Biochemist: The target is a winged helix-turn-helix domain-containing protein from Actinomycetes.

Its sequence is: MATTDSDDANVSRAGDGVQHEVFVLDATSGPLVFHRAAAQLTRGDREIHLTITEYRLLSALVENAGRVLSRTALLEHVWERGFFGDERIVDVHIRRLRKKLELDPSEPRTLVTVRGLGYRLDVR

The starting minibinder is: SPADDPELAGLSPEELAELEARADLFAATPSLYFHIKGLLYRHLPRARARRIVARIRRRLRRIRSMEEIYRTLERFLVEVQREIAAYRAQ

Predicted starting complex, target first:
């Protein structure tokens, strides 16, 4: 039996209990696909492991695709509680995540900075 | 460059190293928390695991230092390992 989960996961279905668990982040580059249940990226056939922090940051960005999330909002999604401290720590983790998401991390196209506001995921 | 967002550009090497250490501590803290949850759900009945997780979350809510949260989770890890051992020994 062949599993075609990439095709089935993008369909909204009443009553099946499955939320959106497979997200095409960039259709033109392999493709780049986020598998939320497995906490994993793939680019084409290649598997890319995410740390727990990277997984939770990416999940927050994907759930809010196209919308800006502030640094504080991102950190709160990772921890599921209020964050105290230097919110610039998120910039370190975004840089690390970009090294996994972007073909060229110095010119990010999927995980973009919105100057003065935070970060946004632009599905391509 | 000045035309790009100033994400990390204004930091001295020492400031950047300190920020990266804090980022690493922040990453290590959820990792330890989820490790503890994994142990609980793997080795205890689900209802008992949920109760212990709820207790851990309540204890952490009032802590404002990530360093102290991490130390608190280290203490919980010891307690959780003892609880699992006691359950398995019956």

Structural biologist: All structures and outcomes here are computed predictions, with no experiments behind them.

Biochemist: What do F26→Y, A27→F and I69→V do to the binder?

Structural biologist: They are expected to hurt badly. F26 in helix 1 sits among the target's hydrophobic L75, V78, W79, F83 and I89, while A27 and I69 make only glancing contacts. The mutant cannot be placed reliably; a buried hydroxyl or a bulky neighbour may be responsible. The starting design remains our template.

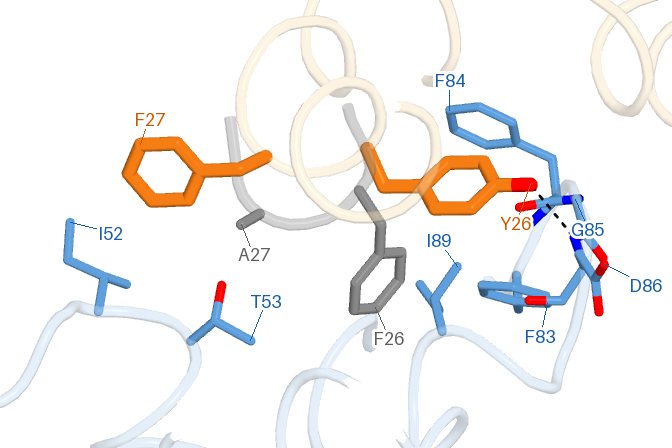
F26→Y and A27→F near target T53, F83 and I89, with old side chains gray, new ones orange and target residues blue. Only one of the repeated predictions is pictured each time, with dashes for its possible hydrogen bonds; only those that persist from model to model count as bonds in the text.

Biochemist: And E20→K with D24→Q?

Structural biologist: That should hurt. Both acids lose salt bridges, to target R95 and R96 respectively, and K20 puts a positive charge beside R95, which probably repels it.

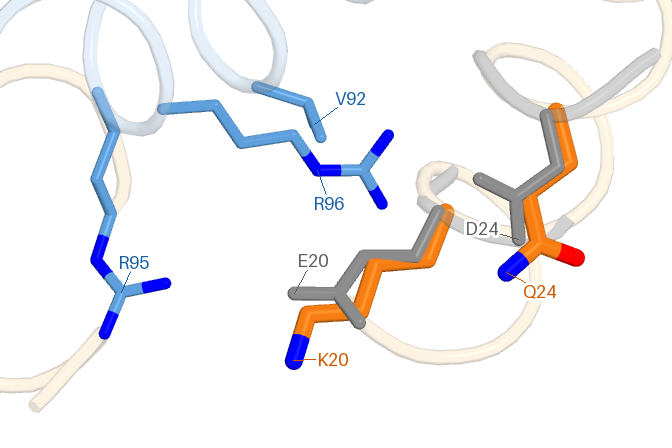
E20→K and D24→Q beside target V92, R95 and R96.

Biochemist: What about A3→N and R64→Q?

Structural biologist: These loop mutations are expected to hurt. Position 3 has no lasting contact either way, so the likelier cause is Q64 only grazing target F84, where arginine rests against the ring.

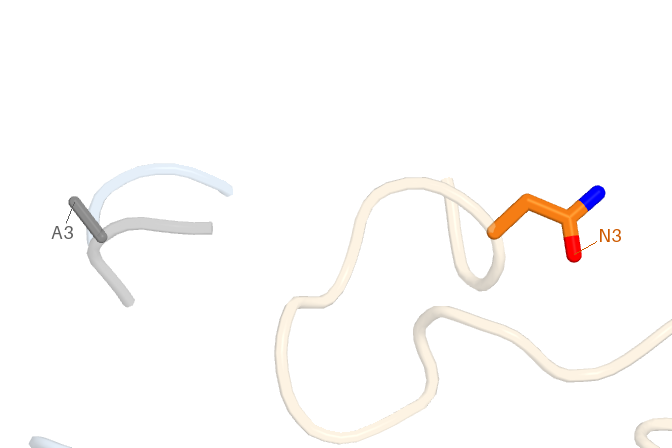
A3→N, with the binders superposed and no target residue near enough to draw.

Biochemist: D5→S, S31→G and R64→G?

Structural biologist: Predicted to hurt as well. S5 reaches target R95, but G64 abandons target F84, and binder I63 loses its backbone hydrogen bond to target R81. Helix 1 also sheds some hydrophobic packing.

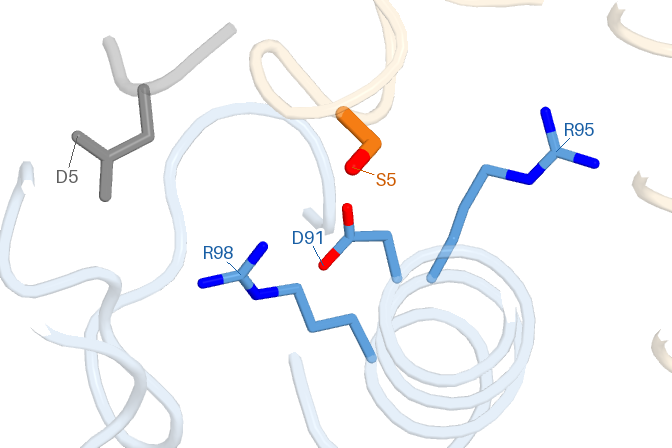
D5→S near target D91, R95 and R98.

Biochemist: How about D4→Y, D5→W and E20→D?

Structural biologist: They should hurt. Y4 meets target S106, and W5 meets target R95 and R98. However, the shorter D20 leaves target V92 and switches its salt bridge from R95 to R96, while binder A23 slips off target I89.

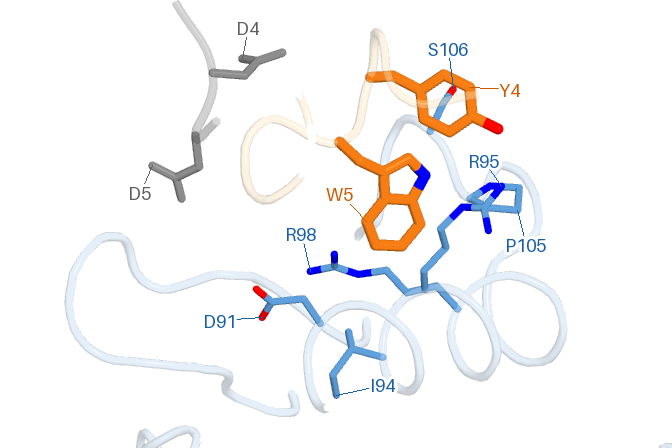
D4→Y and D5→W near target R95, R98 and S106.

Biochemist: E7→Y with R64→W?

Structural biologist: The pair is expected to hurt. The original residues touch target D91 and F84 respectively, but without a dependable placement for the mutant, the cause is unclear.

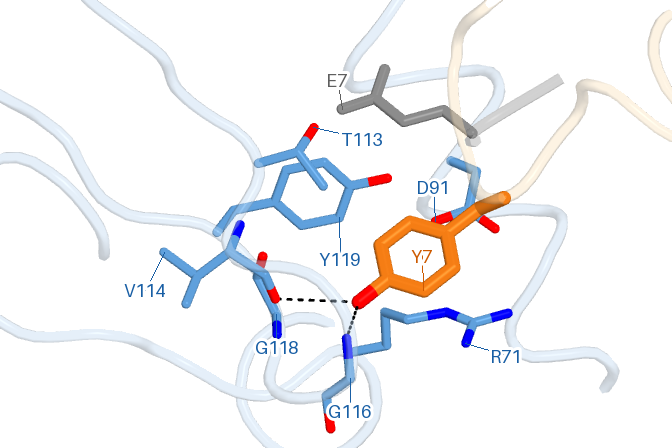
E7→Y near target R71, D91 and Y119.

Biochemist: What happens with L11→D, A23→T and I63→Q?

Structural biologist: They are predicted to hurt severely, and the binding mode becomes uncertain. Binder A23 tucks against target I89, V92 and H93, where branched threonine may not fit, though the other mutations could contribute.

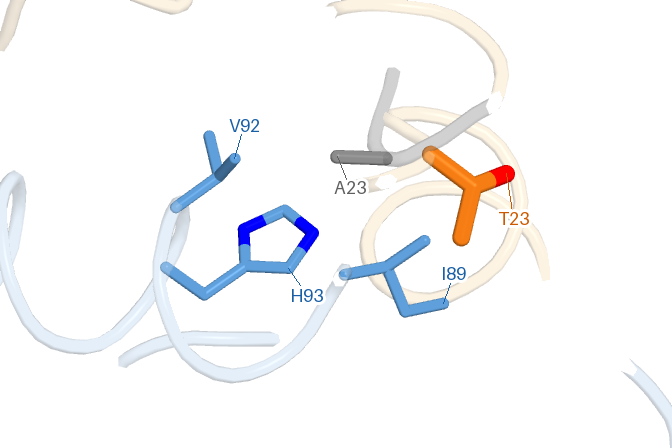
A23→T overlaid on the template's pose beside target I89, V92 and H93.

Biochemist: And E7→Q, E20→W and I63→Y?

Structural biologist: Expect them to hurt. Q7 gains a hydrogen bond to target R71, but W20 lies against target V92 and R95 without the salt bridge. The loop at 63 and 64 also lets go of target R81 and F84.

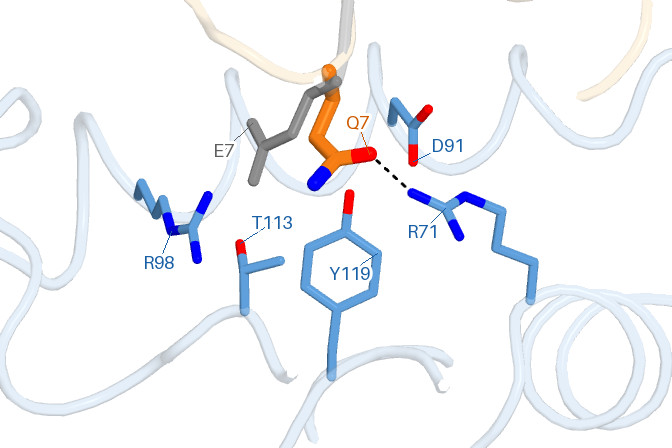
E7→Q near target R71 and D91.

Biochemist: D4→V, L8→F and L19→F?

Structural biologist: These should hurt a great deal. Both leucines touch target V92, with L19 also against target R88 and I89. No reliable complex emerges, perhaps because the rings are too bulky there.

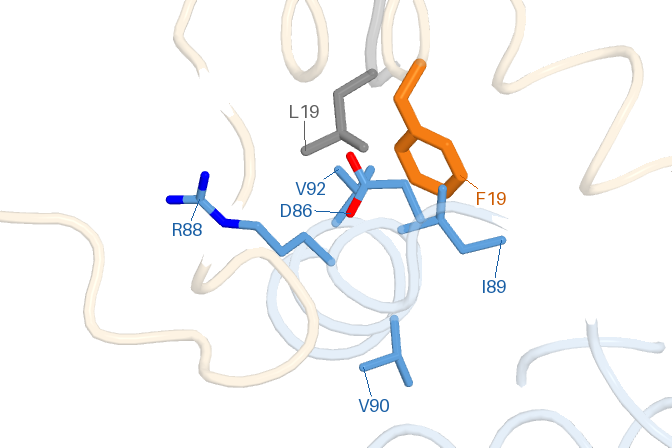
L19→F overlaid on the template's pose near target R88, I89 and V92.

Biochemist: What of E7→N, F26→S and R57→Q?

Structural biologist: They are expected to hurt, and the mutant's placement is uncertain. Serine presumably cannot fill F26's hydrophobic site, and glutamine cannot reproduce R57's salt bridge to target E80.

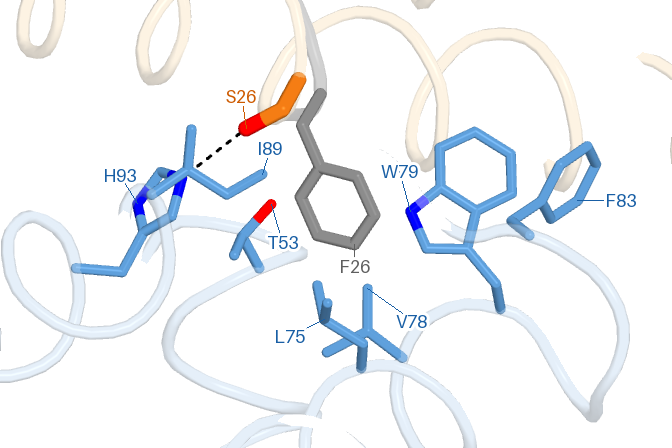
F26→S among target L75, V78, W79, F83 and I89.

Biochemist: And E7→G, R22→K and L60→I?

Structural biologist: This combination is expected to help, and becomes the template. G7 largely withdraws from target D91, K22 lacks arginine's salt bridge to target D86, and I60 stays on target W79. Removing an acid beside D91 may relieve repulsion, but the contacts alone don't explain the gain.

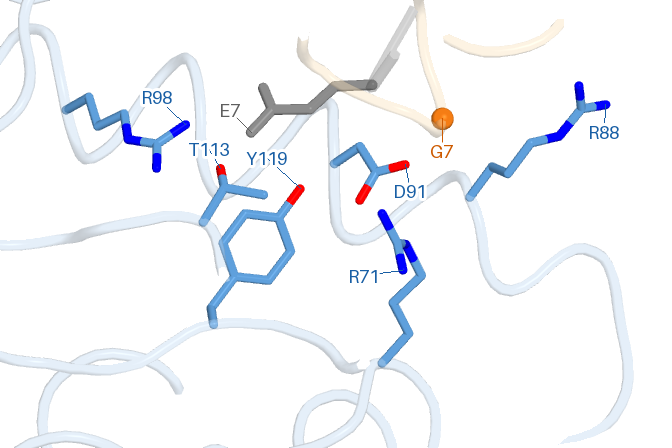
E7→G near target R71, R88 and D91.

Biochemist: On that template, E20→Q and Y33→I?

Structural biologist: They should hurt sharply, leaving no trustworthy placement. Glutamine lacks the charge that pairs with target R95, and isoleucine removes a ring lying against target W79. Either could matter.

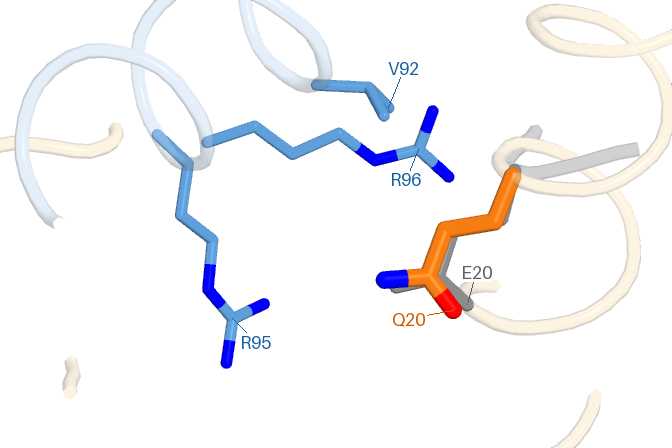
E20→Q near target V92, R95 and R96.

Biochemist: P30→S with S65→D?

Structural biologist: These are expected to help greatly, and both enter the template. S30 keeps proline's contact with target W79, while position 65 stays off the target. In binder helix 3, M66 now meets target F83 and I69 meets target W79. Removing proline may relax helix 1, and aspartate may stabilize the start of helix 3, but their contributions can't be separated.

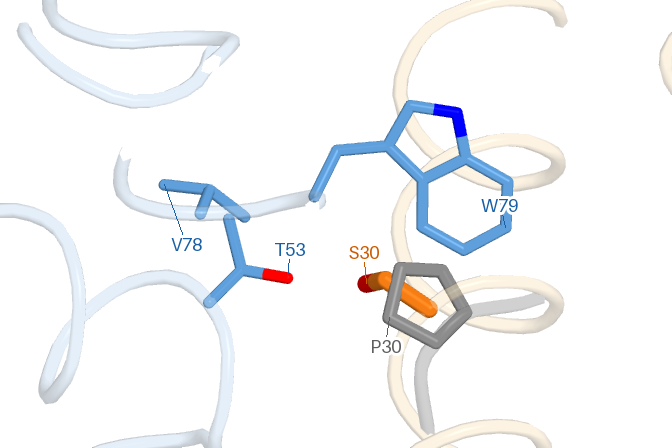
P30→S beside target T53, V78 and W79.

Biochemist: How do G7→W, S30→M and I60→W fare?

Structural biologist: They are predicted to make little difference, so the template stands. W7 adds packing against target R71, D91 and G116, and M30 adds target V78. W60 keeps target W79 but lacks I60's backbone hydrogen bond to target R81. The extra contact brings no evident benefit.

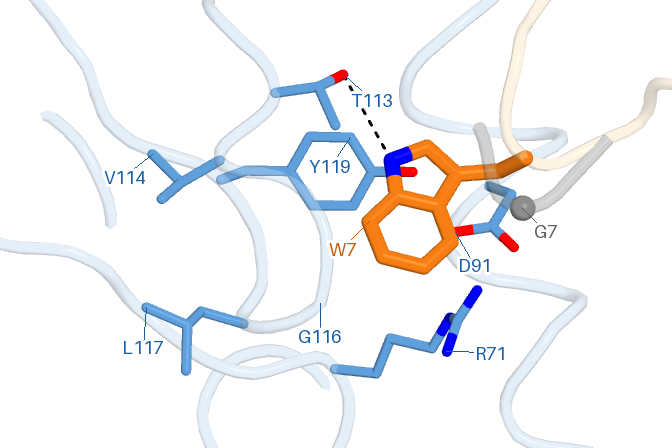
G7→W near target R71, D91 and G116.

Biochemist: L8→N, K22→L and Y33→I?

Structural biologist: Expect these to hurt badly. L22 gains target I89, but N8 loses leucine's hold on target D91, V92 and R95. I33 still touches target W79, yet cannot make tyrosine's hydrogen bond to target E80. Binder S30 and M66 lose packing too.

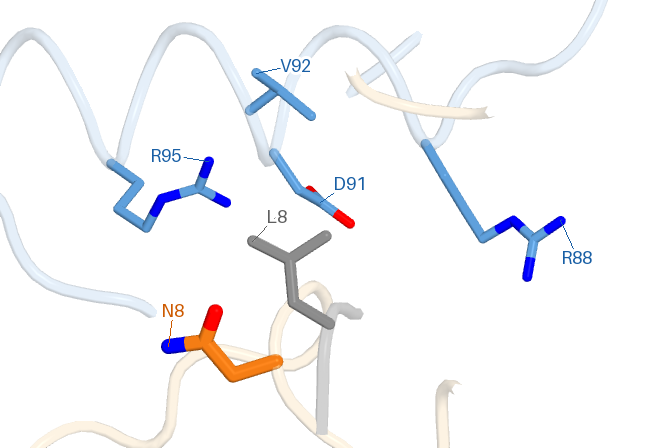
L8→N near target D91, V92 and R95.

Biochemist: What about D24→N and F34→L?

Structural biologist: They should be roughly neutral, and aren't kept. N24 holds target R96 by a hydrogen bond instead of a salt bridge, and L34 keeps target R56 while losing V78 and E80. A new salt bridge from binder D4 to target R115 may compensate.

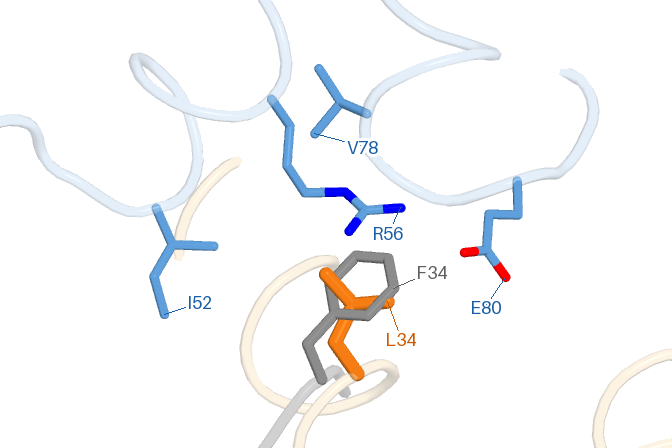
F34→L near target R56, V78 and E80.

Biochemist: L11→V, S31→Q and I63→S?

Structural biologist: They are predicted to hurt. Positions 11 and 31 are peripheral, but S63 loses the backbone bond to target R81. Binder L8, L19 and A23 also lose packing at target V92 or I89, suggesting a shifted fit.

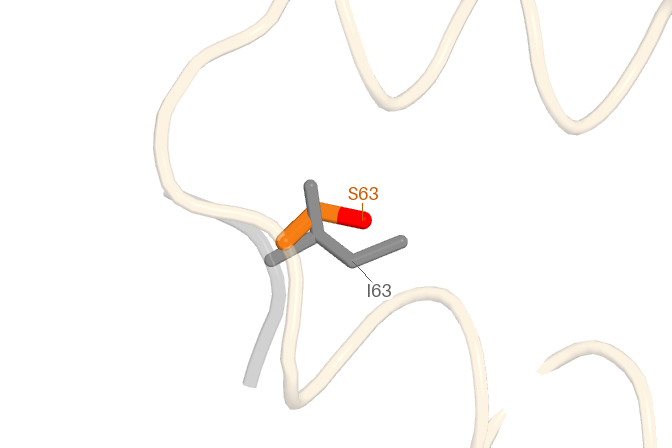
I63→S, with no target residue near enough to draw.

Biochemist: And L11→A with F26→M?

Structural biologist: That should hurt. A11 gives up a faint contact with target R88. M26 keeps target L75, F83 and I89 and adds H93, but misses V78 and W79, so a ring seems to span this site better. Binder L19 loses packing too.

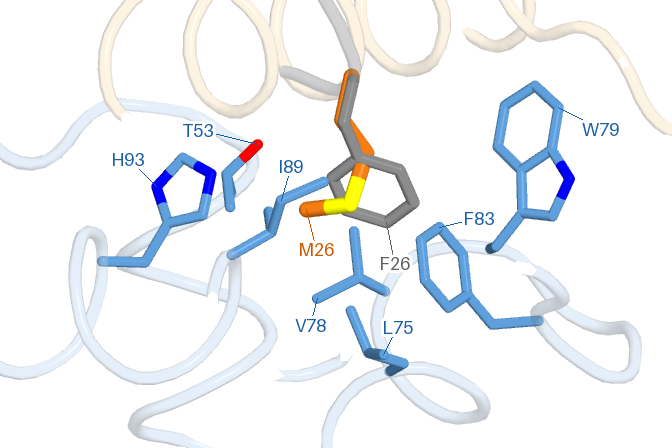
F26→M among target L75, V78, W79, F83, I89 and H93.

Biochemist: Which design comes out best overall?

Structural biologist: The template carrying E7→G, R22→K, P30→S, L60→I and S65→D, which together are expected to help greatly relative to the start. Its interface is confidently modelled.

Its sequence is: SPADDPGLAGLSPEELAELEAKADLFAATSSLYFHIKGLLYRHLPRARARRIVARIRRRIRRIRDMEEIYRTLERFLVEVQREIAAYRAQ

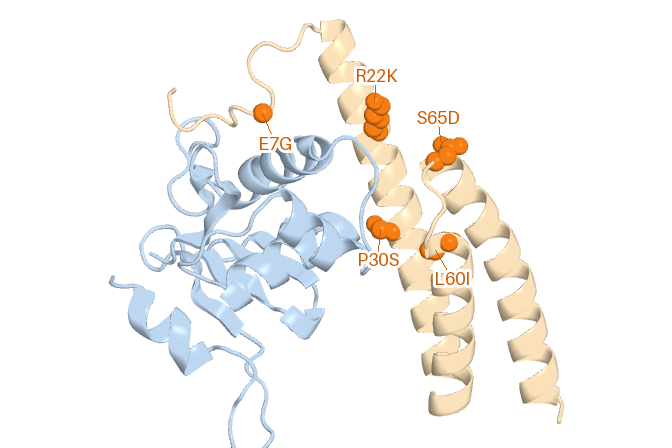
The final complex, with the target pale blue, the binder pale orange and mutated side chains as orange spheres.

Biochemist: So what does this target want from a binder?

Structural biologist: The predictions favor a closely fitted hydrophobic centre. That means phenylalanine at binder position 26, a small alanine at 23, and leucines at 8 and 19 around target V92. Binder S30, Y33, I60 and I69 surround target W79, while M66 covers target F83.

At the edges, they favor complementary polar groups: binder E20 for target R95, aspartate or possibly asparagine at 24 for target R96, and binder Y33, K37 and R57 for target E80. The binder's I63 and R64 are best kept against target R81 and F84.

They argue against proline at 30, losing glutamate at 20 or tyrosine at 33, replacing F26, and adding bulk at 8, 19, 23 or 27. Since every mutant combines mutations, these preferences for single positions remain inferences.